# A nanobody against a Hadesarchaea homing endonuclease

The target is a LAGLIDADG domain-containing homing endonuclease protein from a Hadesarchaea archaeon.

Target sequence: MYQKERDWILGYLEAKGSFTLNMVRAKDRLYQNPAFFLSQKEREPLLLLRDLTGWGEVRKVGRLYRWEIRRKREVMMLLEFLEGGFRTPTKRRQYEKWKEAVLQWKQRGRS

Starting nanobody, numbered sequentially: QVQLVESGGGLVQPGGSLRLSCAASGFIFELHNMGWFRQDPGKEREFVAALDVIEGTTAYADSVKGRFTISRDNAKNTLYLQMNNPKPEDTAVYYCARQKGHDDVTILSNYPYWGQGTQVTVSS

Here is the predicted structure of the unmutated complex.
Amino acid sequence: MYQKERDWILGYLEAKGSFTLNMVRAKDRLYQNPAFFLSQKEREPLLLLRDLTGWGEVRKVGRLYRWEIRRKREVMMLLEFLEGGFRTPTKRRQYEKWKEAVLQWKQRGRS
Amino acid sequence: QVQLVESGGGLVQPGGSLRLSCAASGFIFELHNMGWFRQDPGKEREFVAALDVIEGTTAYADSVKGRFTISRDNAKNTLYLQMNNPKPEDTAVYYCARQKGHDDVTILSNYPYWGQGTQVTVSS
Repeated sequence: MYQKERDWILGYLEAKGSFTLNMVRAKDRLYQNPAFFLSQKEREPLLLLRDLTGWGEVRKVGRLYRWEIRRKREVMMLLEFLEGGFRTPTKRRQYEKWKEAVLQWKQRGRS
Repeated sequence: QVQLVESGGGLVQPGGSLRLSCAASGFIFELHNMGWFRQDPGKEREFVAALDVIEGTTAYADSVKGRFTISRDNAKNTLYLQMNNPKPEDTAVYYCARQKGHDDVTILSNYPYWGQGTQVTVSS
């Protein structure tokens, strides 16, 4: 039933999404906390993405709106959702690098 | 565009069983926390059972634990509540609900999306 939505989301995220590695200081160490951002001028498609997935928050950032997936639990669901879904070599390489950070983040704690 | 449609309510005898269904559309079913709530006339809705999709766990109100089982079928986009050994105090309108995000599944205010409800009546 929702295969069309899944295909649409994968295509949209491949075209416009950004894998990020946010630096976070905990005690005396620096860690990479991966996140996923998607920016664009229109708010409505971002609200649809959030409504379809249940992930992230939509914020206004300058003249754009940005869908931000930052919570560890949601980033891990996104990792599984994206596995094998990207077609372009550049996006696949970005995903695999980001995946390594997500798996390391998973190992650091339970919450 | 989120739609939740409950079915399967009706009259049931104490000690019997009943299964409620909730057909879902307008979202990617397996990615969302969902639950069942119930309401007596003139009272607030109360938590019954929920699925936490991130933790892969279920939660139950103490009053139904061991008697009711929440489950889902991702292929059919359907949430279920199996009501075994119902009691007269389980008589209520039962609602299917979906969270907006991924928050505490037992908290009513975390659920902005609701079905129309289905009546369950347990004969005394």

All structures and binding effects described here are computed predictions, not measurements.

## The three CDR loops

Problem: The starting binder has no reliable pose, so its contacts are unknown. What does G101R do in CDR3?

Solution: Predicted binding is essentially unchanged, and the pose remains uncertain. The parent sequence stays.

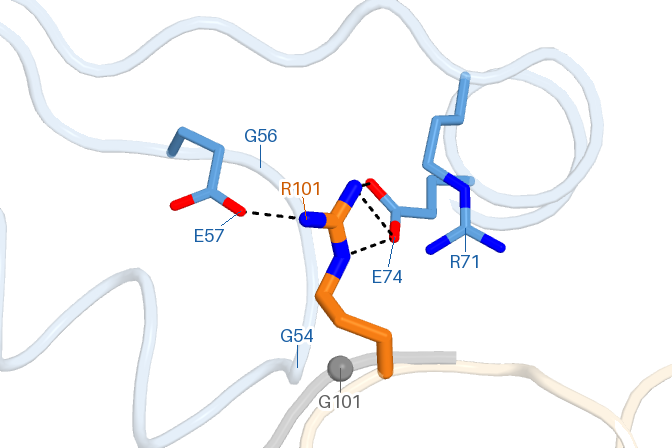
G101R near the target's Glu57, Arg71 and Glu74, with the old side chain gray, the new one orange and target residues blue. These views use one predicted model apiece and draw its polar contacts as dashes; only those that persist from model to model count as bonds in the text.

Problem: What happens with E55R in CDR2 plus R98K and G101A in CDR3?

Solution: Predicted affinity is lower. With no dependable pose, neither the charge reversal nor the other replacements can be singled out.

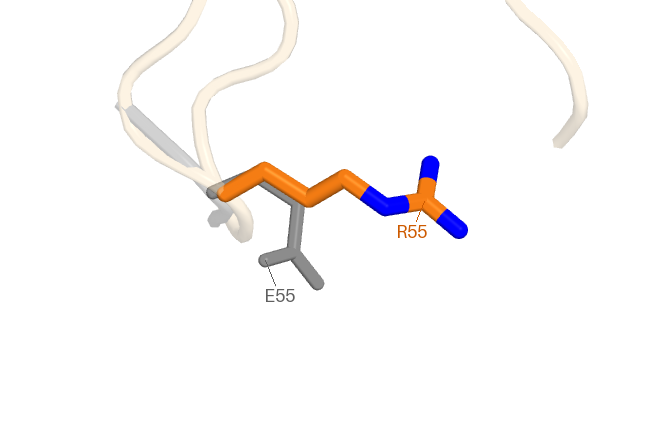
E55R, with no target residue close enough to be drawn.

Problem: How does removing a CDR2 side chain, through I54G, affect the binder?

Solution: This variant is a poorer predicted binder and still has no settled pose. Lost hydrophobic surface or added flexibility could be responsible.

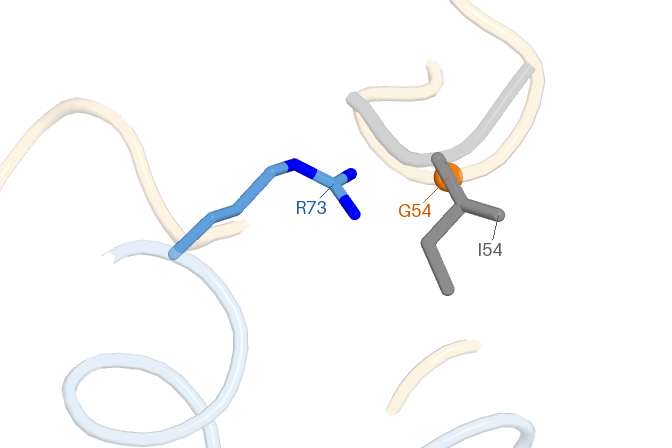
I54G near the target's Arg73.

Problem: What follows from E30P, which exchanges a CDR1 charge for a rigid ring?

Solution: Predicted affinity stays about level, and no clear pose emerges. The starting design remains the parent sequence.

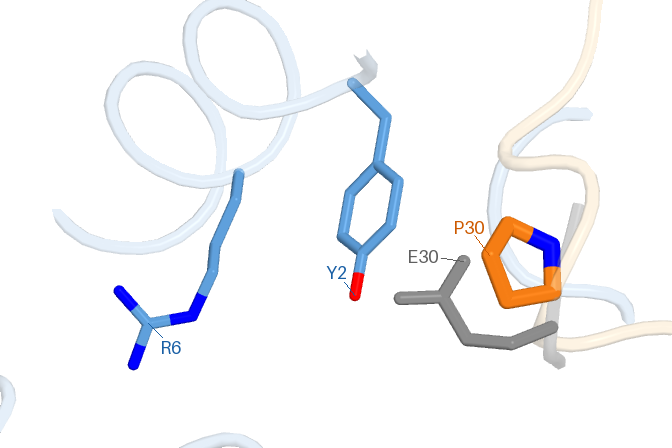
E30P near the target's Tyr2 and Arg6.

Problem: What if E30P is combined with I28L in CDR1 and I54F in CDR2?

Solution: Predicted binding is improved, and this variant becomes the parent sequence. A defined pose appears. The binder's Leu28 rests against the target's Tyr2, Glu5 and Leu52, forming a backbone-to-backbone hydrogen bond with the last. Pro30 also meets Tyr2, while Phe54 lies against the target's helical Arg73, Met76 and Met77. Nonpolar packing from both loops plausibly anchors the binder, though no single replacement can take the credit.

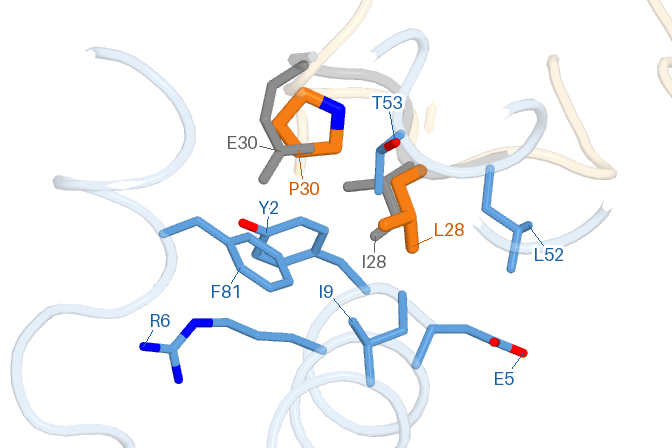
I28L and E30P near the target's Tyr2, Glu5 and Leu52.

Problem: The binder's Gly26 and Phe27 only graze the target's Leu52, and its Asp103 forms a salt bridge with the target's Arg71. What do G26E, F27I and D103E do together?

Solution: They are expected to reduce affinity sharply, and the pose becomes uncertain. Gly26 and Phe27 may shape CDR1 despite their scant contact, but the longer acid at 103 could also contribute.

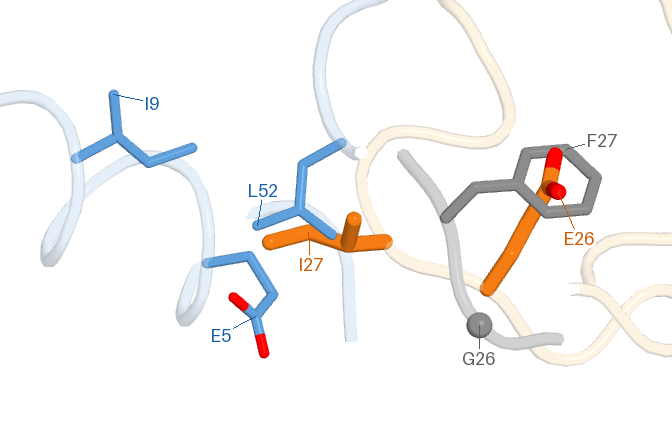
G26E and F27I near the target's Glu5, Ile9 and Leu52.

## The target surface around Trp55 and Arg73

Problem: The binder's Phe54 contacts the target's Arg73, Met76 and Met77. How does F54W fare?

Solution: Predicted affinity is much lower, with no reliable pose. The larger indole ring may not fit against this helix.

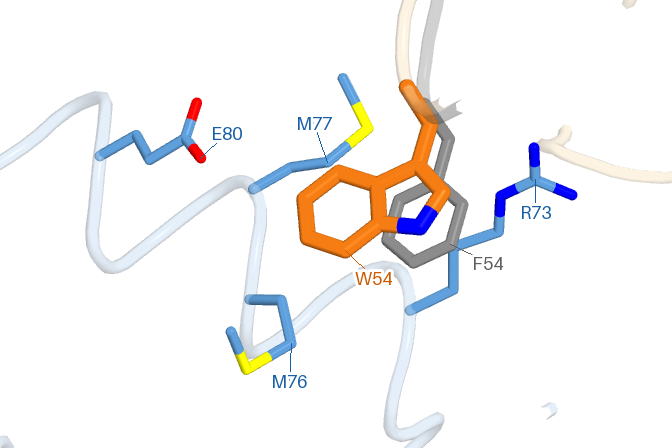
F54W beside the target's Arg73, Met76 and Met77.

Problem: His102 in CDR3 touches the target's Gly54 and Met77 and hydrogen-bonds to the Gly54 backbone. What is the effect of H102Y?

Solution: The replacement is predicted to stabilize the complex greatly and is carried forward. Tyr102 packs against the target's Trp55, Arg73, Glu74 and Met77, hydrogen-bonding to Trp55 and, through its backbone, to Arg73. The binder's Lys100 gains a salt bridge to the target's Glu57, while its Asp52 and Asp103 lose theirs to Arg73 and Arg71. A longer aromatic side chain with a polar tip apparently suits this site well enough to outweigh those losses.

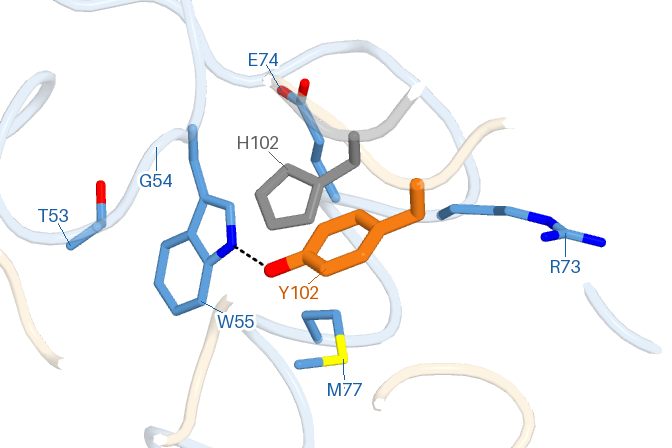
H102Y among the target's Gly54, Trp55, Arg73, Glu74 and Met77.

Problem: Leu31 in CDR1 sits against the target's Thr53, Trp55 and Phe81. What does L31G do?

Solution: Predicted binding is greatly reduced, and the model no longer places the binder confidently. Glycine probably leaves this largely hydrophobic patch unfilled and loosens the loop.

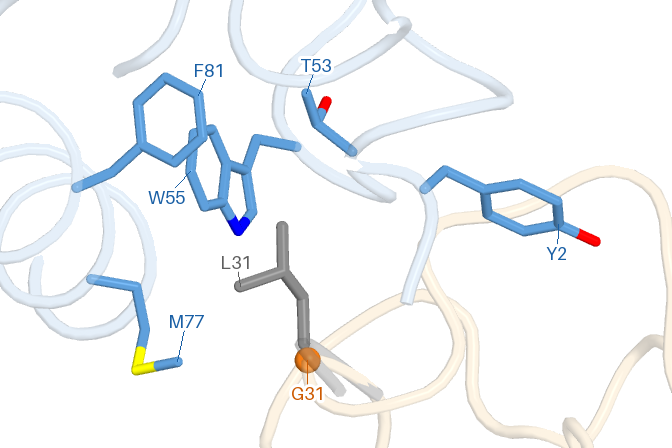
L31G near the target's Thr53, Trp55 and Phe81.

Problem: The binder's Glu55 forms a salt bridge with the target's Arg73. What comes of E55P?

Solution: The variant is a far poorer predicted binder, without a dependable pose. Proline cannot pair with arginine and may also distort the backbone next to the binder's Phe54.

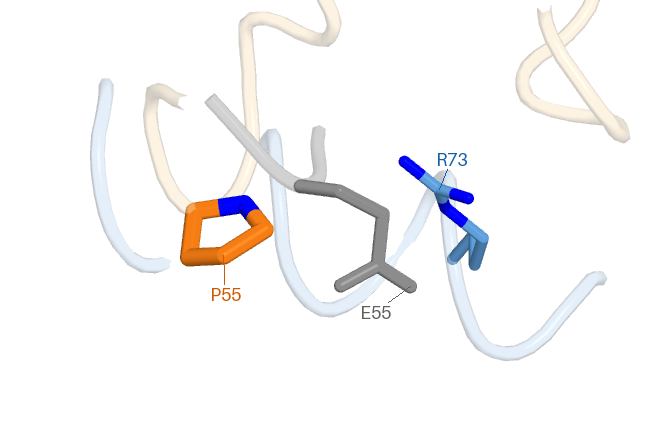
E55P near the target's Arg73.

## CDR1 and the target surface around Leu52

Problem: The binder's His32 touches the target's Thr53 and hydrogen-bonds to the backbone of its Leu52. How does H32F compare?

Solution: H32F is expected to enhance affinity and joins the parent sequence. Phe32 covers the target's Leu52, Thr53 and Gly54, where a helix runs into a loop. Broader nonpolar packing seems to compensate for losing both the hydrogen bond and the binder's Lys100 salt bridge to Glu57.

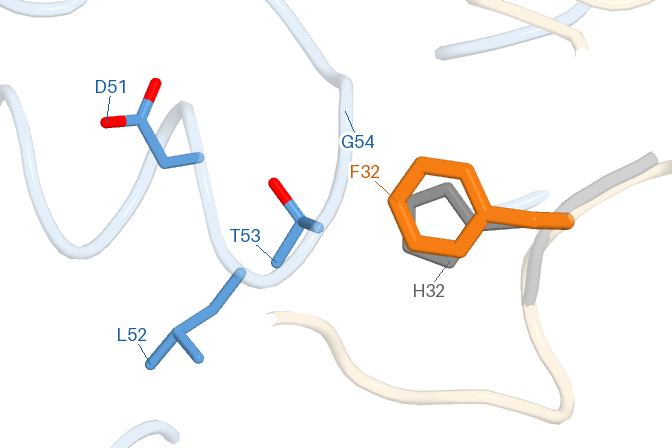
H32F beside the target's Leu52, Thr53 and Gly54.

Problem: The binder's Leu31 now contacts the target's Tyr2, Thr53, Trp55 and Phe81. What does L31Y change?

Solution: Predicted affinity is lower, so leucine stays. Tyr31 adds a hydrogen bond to the target's Tyr2 and reaches Met77, but leaves Thr53. The binder's Leu28 also shifts from the target's Glu5 to Ile9. Taken with the glycine result, this suggests a site that fits a medium-sized hydrophobic side chain.

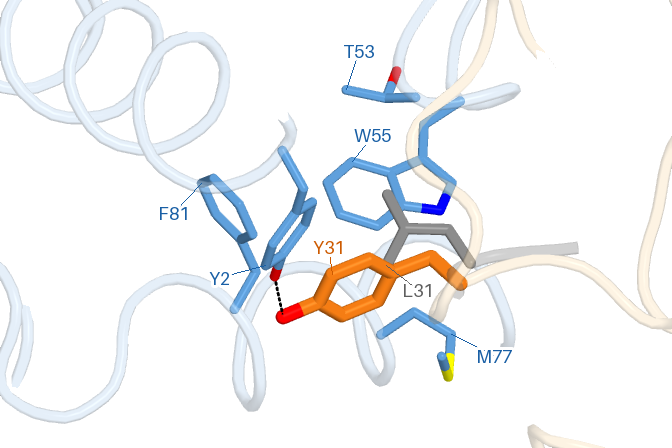
L31Y among the target's Tyr2, Thr53, Trp55, Met77 and Phe81.

Problem: The binder's Leu28 packs against the target's Tyr2, Glu5 and Leu52, with a backbone hydrogen bond to Leu52. What happens with L28W?

Solution: It is predicted to destabilize the complex considerably. Trp28 keeps those contacts, hydrogen-bonds to Glu5 and reaches the target's Ile9, Thr53 and Phe81, while the binder's Leu31 loses Phe81. The bulky ring may crowd its neighbour, although the contacts alone do not explain so large a drop.

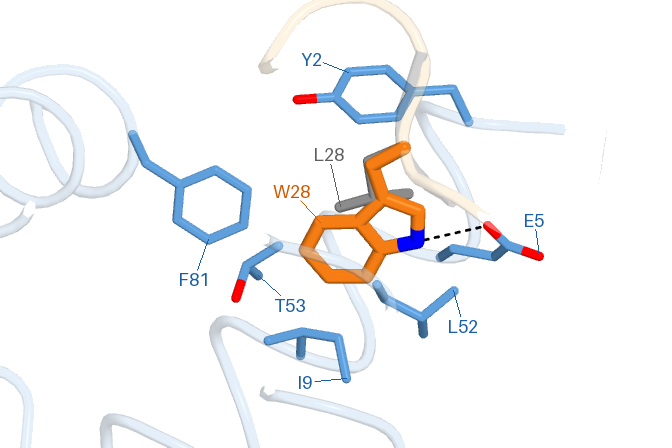
L28W among the target's Tyr2, Glu5, Ile9, Leu52 and Phe81.

Problem: The binder's Phe27 lightly brushes the target's Asp51 and Leu52. What is the effect of F27H?

Solution: Predicted binding is strongly reduced. His27 contacts the target's Met1 and Glu5, hydrogen-bonding to the latter. The binder's Leu28 gains contact with Thr53 but loses its backbone bond to Leu52, while Leu31 leaves Thr53 and Phe32 leaves Leu52. Phe27 therefore seems to hold CDR1 in the shape its neighbours need.

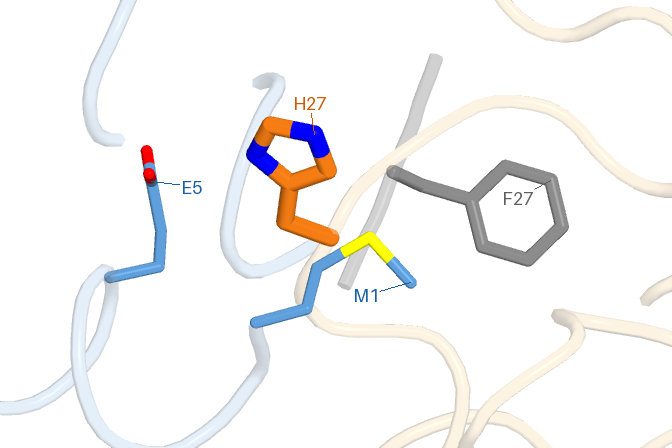
F27H near the target's Met1 and Glu5.

## The contacts of Phe54 and the other loops

Problem: The binder's Phe27 skims the target's Asp51 and Leu52, Leu28 meets Tyr2, Glu5 and Leu52, and Phe54 meets Arg73, Met76 and Met77. What do F27L, L28K and F54Q do?

Solution: Predicted affinity falls steeply, and the pose is unresolved. Polar side chains at two packing positions are a plausible cause, as is losing the ring at 27, but their effects cannot be separated.

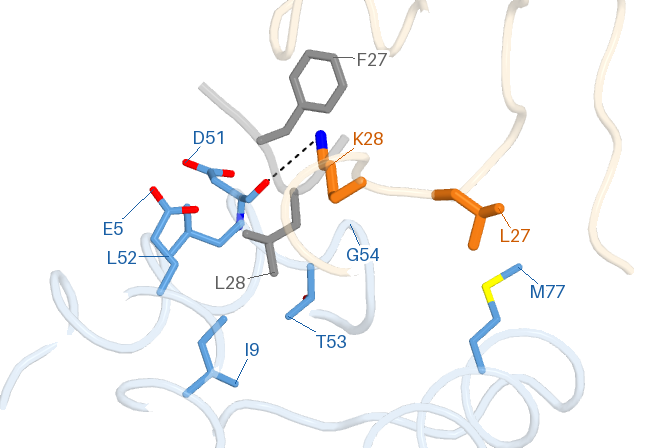
F27L and L28K near the target's Glu5, Asp51 and Leu52.

Problem: The binder's Pro30 touches the target's Tyr2, Phe54 contacts Arg73, Met76 and Met77, and Tyr102 contacts Trp55, Arg73, Glu74 and Met77. How do P30R, F54V and Y102H fare together?

Solution: The result is a much poorer predicted binder. Arg30 still touches Tyr2, but Val54 misses Met76. His102 packs only against the target's Gly54 and Met77, keeping the backbone bond to Arg73 but losing Trp55. The binder's Leu31 gains Met77, and its Asp52 and Asp103 salt bridges return, evidently without compensating. Reverting Tyr102 probably contributes, given the earlier H102Y result.

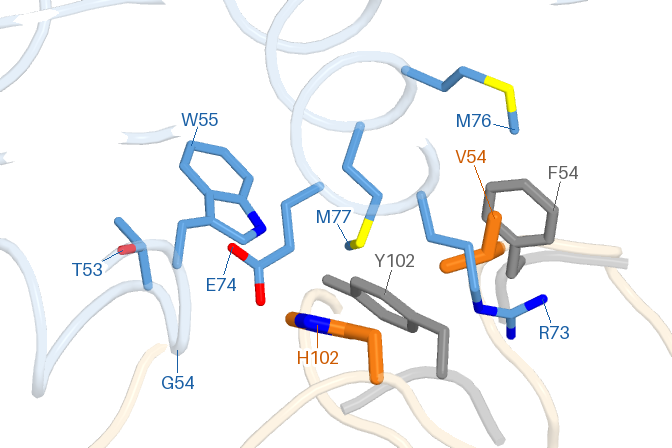
F54V and Y102H near the target's Trp55, Arg73, Met76 and Met77.

Problem: The binder's Phe54 and Tyr102 both lean on the target's Arg73 and Met77, while its Asp103 has no steady contact. What follows from F54W, Y102K and D103G?

Solution: This combination is expected to reduce affinity markedly and gives no trustworthy pose. F54W was already unfavorable alone, and lysine at 102 would give up aromatic packing while bringing a positive charge near Arg73. The effect of D103G is unknown.

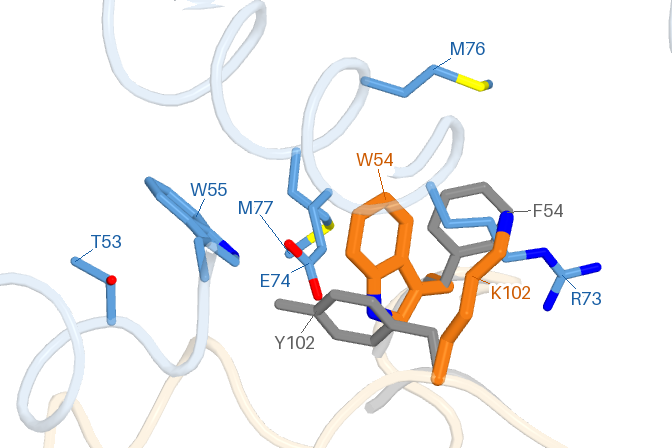
F54W and Y102K near the target's Trp55, Arg73, Met76 and Met77.

## What the target wants from a binder

The best design carries I28L, E30P, H32F, I54F and H102Y. Its predicted affinity is far higher than that of the start, and its interface is modelled with confidence.

Final sequence: QVQLVESGGGLVQPGGSLRLSCAASGFLFPLFNMGWFRQDPGKEREFVAALDVFEGTTAYADSVKGRFTISRDNAKNTLYLQMNNPKPEDTAVYYCARQKGYDDVTILSNYPYWGQGTQVTVSS

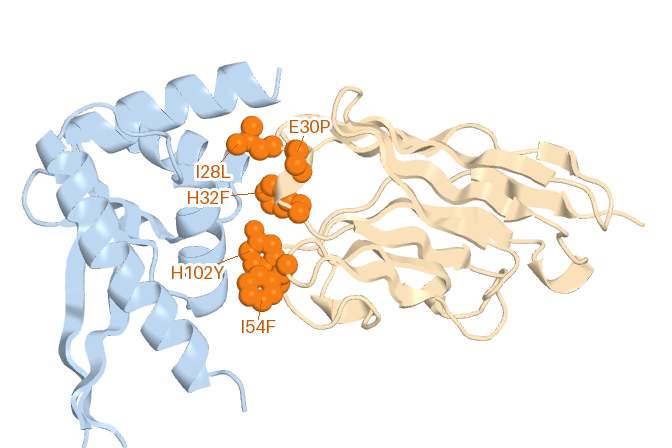
The whole final complex, with the target pale blue, the binder pale orange and side chains that differ from the start as orange spheres.

In CDR1, the predictions favor medium-sized hydrophobic side chains at 28 and 31. Leu28 meets the target's Tyr2, Glu5 and Leu52, and Leu31 meets Tyr2, Thr53, Trp55 and Phe81. Phe32 supplies a nonpolar ring over the target's Leu52 to Gly54, and Phe27 appears to support the loop. Pro30 touches Tyr2, though its own benefit is unproven.

In CDR2 and CDR3, they favor Phe54 against the target's Arg73, Met76 and Met77, with the binder's acidic Glu55 pairing with Arg73. Position 102 does best with tyrosine, which combines aromatic packing with a hydrogen bond to the target's Trp55.

The predictions argue against tryptophan at binder positions 28 and 54, glycine or tyrosine at 31, histidine at 27 and proline at 55. Extra hydrogen bonds or salt bridges are not favored when they come at the expense of well-fitted packing.